# Fitting a minibinder to a DUF3757 domain-containing protein

An exposed stretch of β-strands poses a chemical problem: a binder must cover its nonpolar side chains while accommodating the charged and polar groups around them. Here the strands belonged to a DUF3757 domain-containing protein from Stenotrophomonas, and the binder was a helical protein of 68 residues. The structures and binding outcomes were all predictions, with no measured affinities behind them.

Target sequence: MKYVHGLLLLCLSTGVAGTAAAQEEHCPSPGSIRALPHGLYLVDDPGSPRWLGIAQGGVGGAVTGFASGIVRPHADDETIGFLHGCSYHLQRGEILLKHEDGNDLVALKNLPAWERKKGLFGIVYHECTGPAQVCRFSR

Starting binder: MSKEEYERAYREAYKAGDIDRSIETLVAAVRALVPAQGTNIEKFGLDQEGYYRVIDLPYKLVLELLRQ

The two are predicted to dock like this:
Amino acid sequence: MKYVHGLLLLCLSTGVAGTAAAQEEHCPSPGSIRALPHGLYLVDDPGSPRWLGIAQGGVGGAVTGFASGIVRPHADDETIGFLHGCSYHLQRGEILLKHEDGNDLVALKNLPAWERKKGLFGIVYHECTGPAQVCRFSR
Amino acid sequence: MSKEEYERAYREAYKAGDIDRSIETLVAAVRALVPAQGTNIEKFGLDQEGYYRVIDLPYKLVLELLRQ
Repeated sequence: MKYVHGLLLLCLSTGVAGTAAAQEEHCPSPGSIRALPHGLYLVDDPGSPRWLGIAQGGVGGAVTGFASGIVRPHADDETIGFLHGCSYHLQRGEILLKHEDGNDLVALKNLPAWERKKGLFGIVYHECTGPAQVCRFSR
Repeated sequence: MSKEEYERAYREAYKAGDIDRSIETLVAAVRALVPAQGTNIEKFGLDQEGYYRVIDLPYKLVLELLRQ
């Protein structure tokens, strides 16, 4: 069999076709968050990126809902920015979950879900108030 | 406690194989570096790359420790 050489297998292995669809992500659902000792909040779903939150003093309890996704805009393109994280309401306070890749540069997806806001000191950011699955971005 | 003192405490716990103490030290460092003005620093930190690097590293280390 002259095609027994694993050309088909090699073709599959050369698939940088980790397609654009595989690159689009969203804030994790509140139900995916597991509370751990030391005030940790972890998302560790199989086949998906991990997210981690570290609660500040006085912050804790069960996750009660999604609060917002937060992206800091890049100066030259309002649709590109640094992924700050996704925040959630707890029984006491709020917690920010950071993506395992950190504050990487991402492109906003589902743009109507993102609102440009000004914070303290004139800091501009994009906020998506949810639900979590509509707060989408890609690498 | 200084950043250097947290780093030393972490290295000692990690070298001893004490995963729980390693995590506890990293959490303490994050809590010390993101003070009670966390709301302002959360928004304010979006604009300072140095602040991101200080916050991101402890998070990545905790994630690695949680694997084993």

At the start, binder helix 2 lay against target H38, I54 and A55. Helix 3 crossed target L36, L40, L42 and L52 and reached the charged R50, K98 and E100. Each candidate was made by editing the incumbent, the best binder so far, and was compared with it.

## I55Y+Y59G

I55Y+Y59G gave a large predicted loss, with no reliable binding pose. In helix 3, I55 had touched target K98, while Y59 had covered target L52, G53, I54 and K98 and hydrogen-bonded to the I54 backbone. Glycine removed that broad ring and favors helices poorly, a plausible cause, though the bulkier Y55 may have contributed.

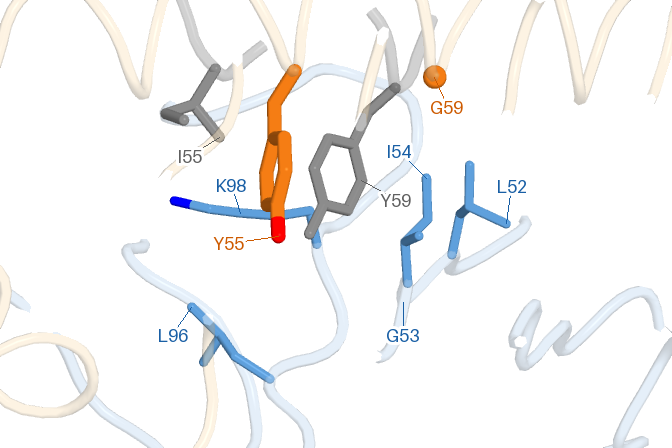
Y59G and I55Y near target L52, I54 and K98, with old side chains gray, new ones orange and target residues blue. The close-ups each come from a single predicted structure, whose polar contacts are dashed; the text counts only contacts that most of the models share.

## E24N+V30F

The helix 2 pair E24N+V30F produced a predicted loss. N24 kept the glutamate's contact with target H38 and added a hydrogen bond. F30 still met target I54, as valine had, and also reached Q56. These extra contacts did not explain the decline.

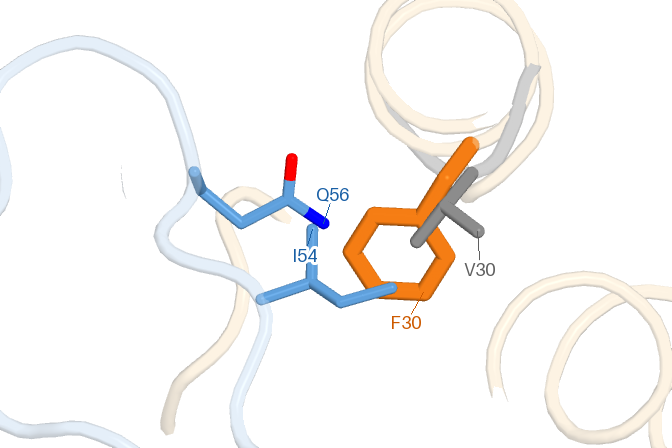
V30F beside target I54 and Q56.

## K60Y+L66V

With K60Y+L66V, the predicted loss was large and the binder could not be placed confidently. K60 had only grazed the target's E100–G102 loop, whereas L66, late in helix 3, had rested on target L36 and L42. Valine may have been too short to reach those leucines, but its effect was not separated from the tyrosine's.

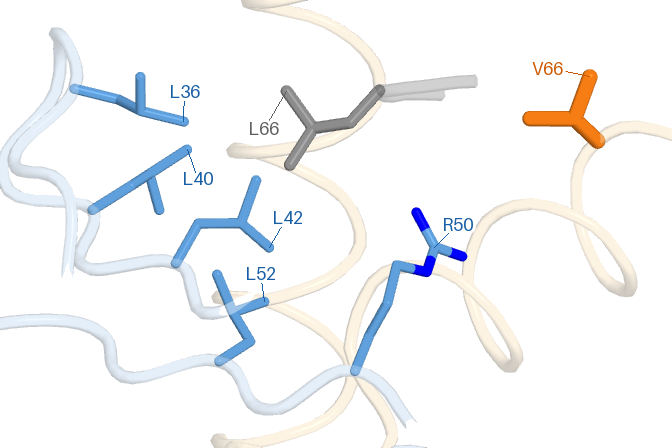
L66V, laid onto the earlier design's pose, near target L36, L40 and L42.

## I23F+E24A+V34L

I23F+E24A+V34L also brought a large predicted loss and left the pose uncertain. I23 and E24 had both leaned on target H38, while V34 had brushed target Q56. Enlarging one neighbor of the histidine while trimming the other may have spoiled the fit of helix 2.

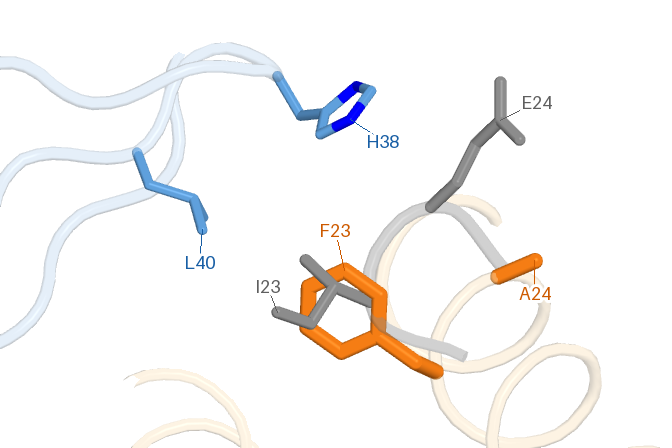
I23F and E24A near target H38 and L40.

## T25V+F44L

T25V+F44L yielded a predicted gain and became the incumbent. Position 25, in helix 2, had no stable target contact as either residue. In the binder's loop, a glancing contact from F44 to target F121 gave way to one from L44 to target I123. Such faint contacts offered little explanation, and the benefit may have arisen within the binder.

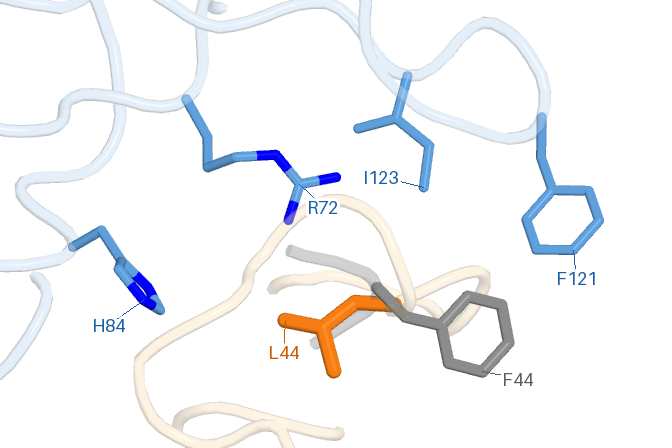
F44L near target F121 and I123.

## Y52K+R67L

A large predicted loss followed Y52K+R67L, and no dependable pose emerged. In the incumbent, Y52 of helix 3 lay against target F82, H84 and N103 and hydrogen-bonded to H84. R67 touched target R50 despite their shared positive charge. Leucine removed that like-charge pairing, but any relief may have been outweighed by placing a lysine near target R72, where an aromatic ring had been.

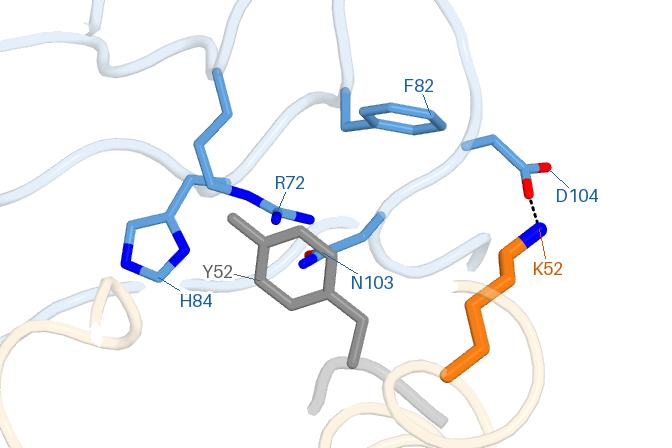
Y52K near target R72, F82, H84 and N103.

## D20E+P58L

D20E+P58L made a predicted gain, and both edits were carried forward. E20 kept the aspartate's hydrogen bond to target H38 and, being one methylene longer, also lay against that residue. Position 58 had no lasting target contact before or after, but replacing proline could have steadied helix 3. Meanwhile, binder Y52 shifted from target H84 to R72, and binder D56 gained a hydrogen bond to target N103. Neither edit could be credited alone.

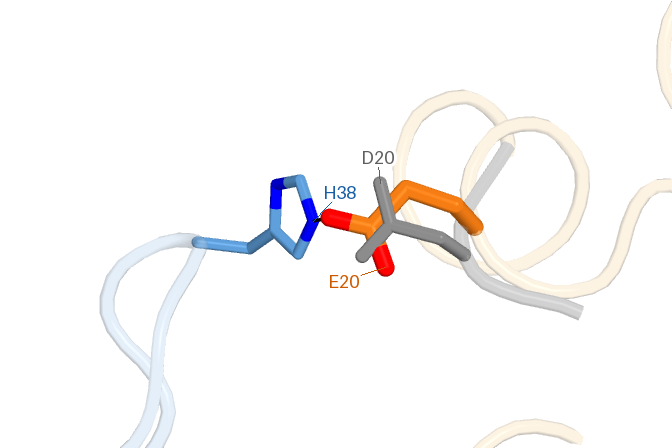
D20E beside target H38.

## A29L+R53E+D56N

For A29L+R53E+D56N, the result was a predicted loss. Positions 29 and 53 stayed without persistent target contacts. D56, in helix 3, had touched target G102 and hydrogen-bonded to both the backbone and side chain of N103; N56 kept only the side-chain bond. Binder Y52 and I55 also left target R72 and K98, respectively, although binder R31 gained a hydrogen bond to the target's H38 backbone. The responsible edit was unclear.

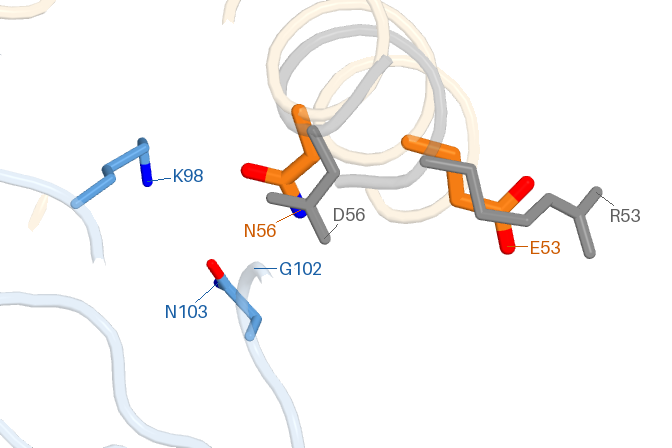
D56N and R53E near target K98, G102 and N103.

## D56N+V62I

D56N+V62I likewise ended in a predicted loss. This time N56 merely skimmed target K98, G102 and N103. I62 met the same target leucines as valine, L40 and L52, while in helix 2, I23 left target H38 and V27 moved from target I54 to L40. The extra methyl group at 62 may have nudged the binder out of position.

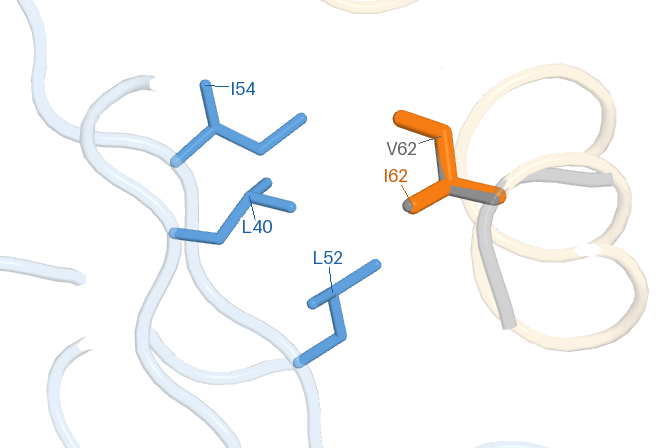
V62I near target L40, L52 and I54.

## E24P+R31Q

E24P+R31Q incurred a large predicted loss. P24 still touched target H38, and Q31 preserved the arginine's hydrogen bond to the target's A55 backbone, but not its contact with Q56. Binder E20 no longer lay against H38, and binder V34 lost a backbone hydrogen bond to Q56. Proline lacks the amide hydrogen a helix needs, so distortion of helix 2 was a reasonable suspect.

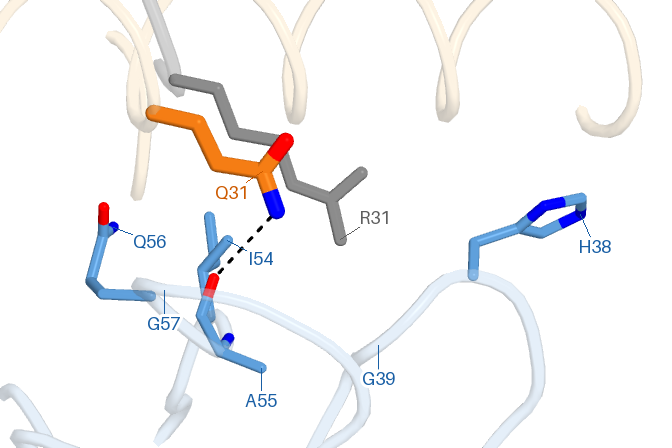
R31Q near target H38, A55 and Q56.

## Y59V+K60Q

The adjacent edits Y59V+K60Q led to a large predicted loss, without a trustworthy pose. Y59 had spanned target L52, G53, I54 and K98, a surface probably too wide for valine. K60 had rested on target D101, and glutamine removed a positive charge beside that acidic loop. Either change could have mattered.

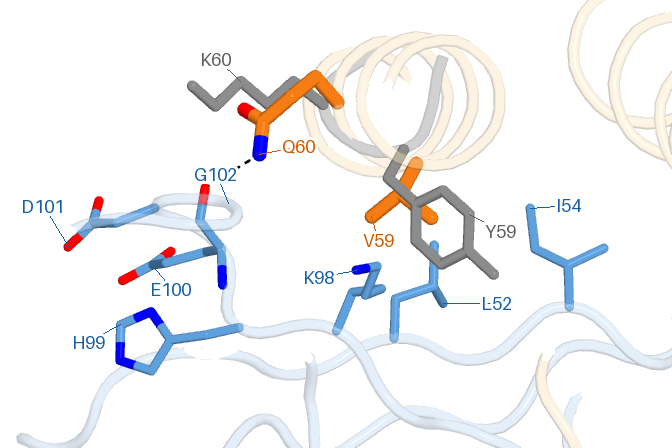
Y59V and K60Q near target L52, I54, K98 and D101.

## I23L+E42F

I23L+E42F registered a large predicted loss. Unlike isoleucine, L23 missed target H38 and only brushed L40. In the binder's loop, E42 had touched target L120, whereas F42 spread over target I70, R72, H84, I123 and Y125. Binder I41 lost target I70 and Y125, and binder Y52 lost target R72. The new ring thus seemed to displace existing contacts, even as binder T39 and N40 formed new ones.

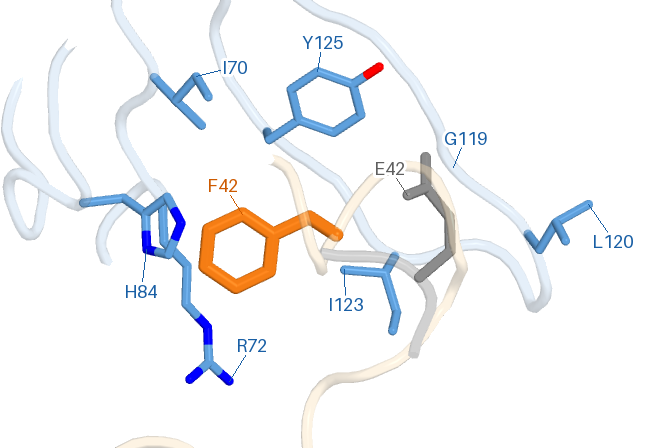
E42F near target I70, R72, H84, I123 and Y125.

## Y52W+I55Q+L63D

Editing helix 3 with Y52W+I55Q+L63D resulted in a large predicted loss. W52 kept target R72 and traded N103 for H84, while Q55 still touched target K98. L63 had nestled against target R50, L52 and E100, with a backbone hydrogen bond to R50; D63 offered only a salt bridge to R50. Binder L66 also lost target L42. The ion pair probably could not repay the lost nonpolar cover, though the aspartate was never tested alone.

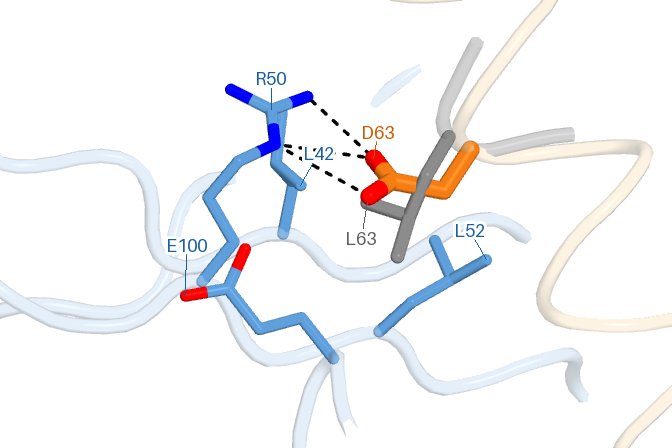
L63D near target L42, R50, L52 and E100.

## E20L+V30T

E20L+V30T showed a large predicted loss, and its pose was unresolved. Leucine could not supply the side-chain hydrogen bond from E20 to target H38. Threonine put a hydroxyl where V30 had offered only hydrocarbon to target I54. Both plausibly mismatched helix 2 with its partners.

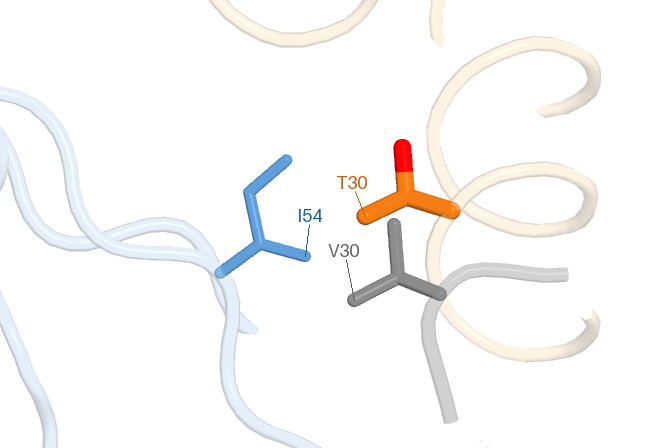
V30T beside target I54.

## E7F+P35A+D56N

E7F+P35A+D56N delivered a predicted gain and replaced the incumbent. Position 7, in helix 1, had no regular target contact either way, and A35 gave up the proline's light touch on target Q56. N56 retained only the side-chain hydrogen bond to target N103. Binder R31 gained a bond to the target's H38 backbone, but it had done so in losing candidates too. Since D56N had also appeared in losses, the benefit may have come from the other edits, perhaps through alanine's preference for helices.

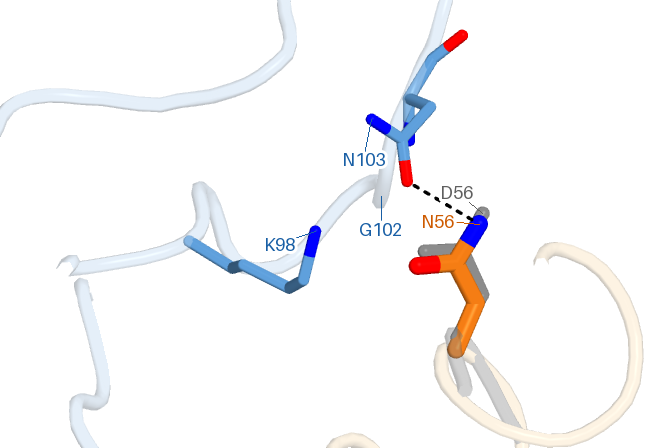
D56N near target K98, G102 and N103.

## I23H+Y59F+K60Y

I23H+Y59F+K60Y came out as a large predicted loss, with no convincing placement on the target. The edits disturbed I23 against target H38, Y59 across target L52, G53, I54 and K98, and K60 against target D101. Phenylalanine preserved the ring at 59, so either the hydroxyl mattered or the accompanying edits did the damage.

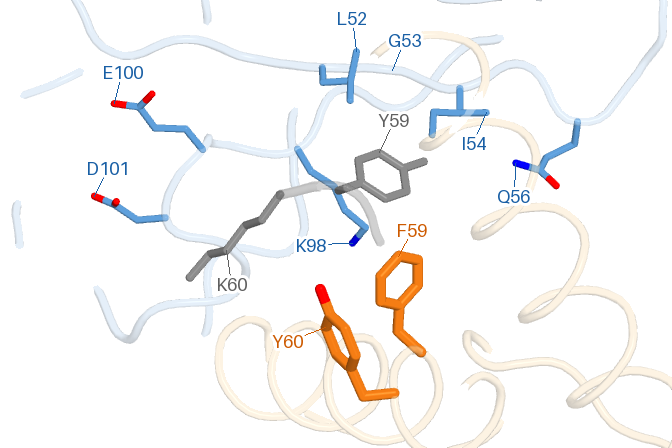
Y59F and K60Y, laid onto the earlier design's pose, near target L52, I54, K98 and D101.

## The final design and the target's preferences

The best design combined E7F+D20E+T25V+P35A+F44L+D56N+P58L. It showed a large predicted gain over the start and a confidently modelled interface, although most of its edits lay outside the main contacts.

Final binder: MSKEEYFRAYREAYKAGDIERSIEVLVAAVRALVAAQGTNIEKLGLDQEGYYRVINLLYKLVLELLRQ

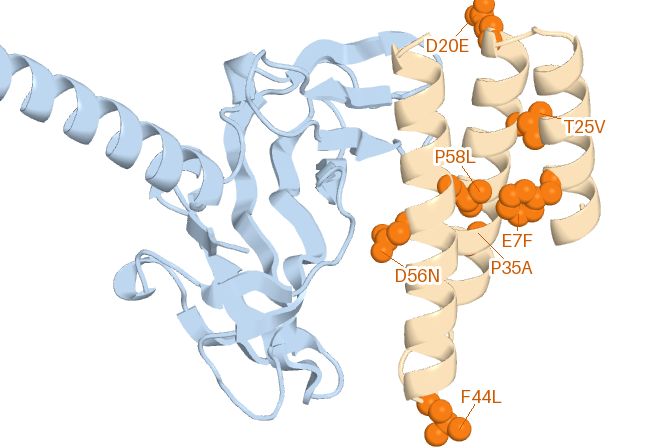
The final complex, with the target pale blue, the binder pale orange and side chains that differ from the start as orange spheres.

Because edits always came in groups, the preferences at single positions remained inferences. On helix 3, the predictions favored tyrosine at 59 across target L52–I54 and K98, with aliphatic V62, L63 and L66 covering the target's leucine patch. At the polar edge, they favored keeping Y52 against target R72, K60 beside target D101, and a hydrogen-bonding asparagine or aspartate at 56 near target N103.

On helix 2, they favored E20 hydrogen-bonding to target H38, with I23 and E24 alongside, compact valines at 27 and 30 on target I54, and R31 reaching the target backbone. They disfavored shrinking Y59 or L66, making 30 or 63 polar, adding a ring at 30, 42 or 60, and putting proline inside a contacting helix. An added hydrogen bond or salt bridge was no assurance of a predicted gain, and the designs that advanced left the central nonpolar side chains intact.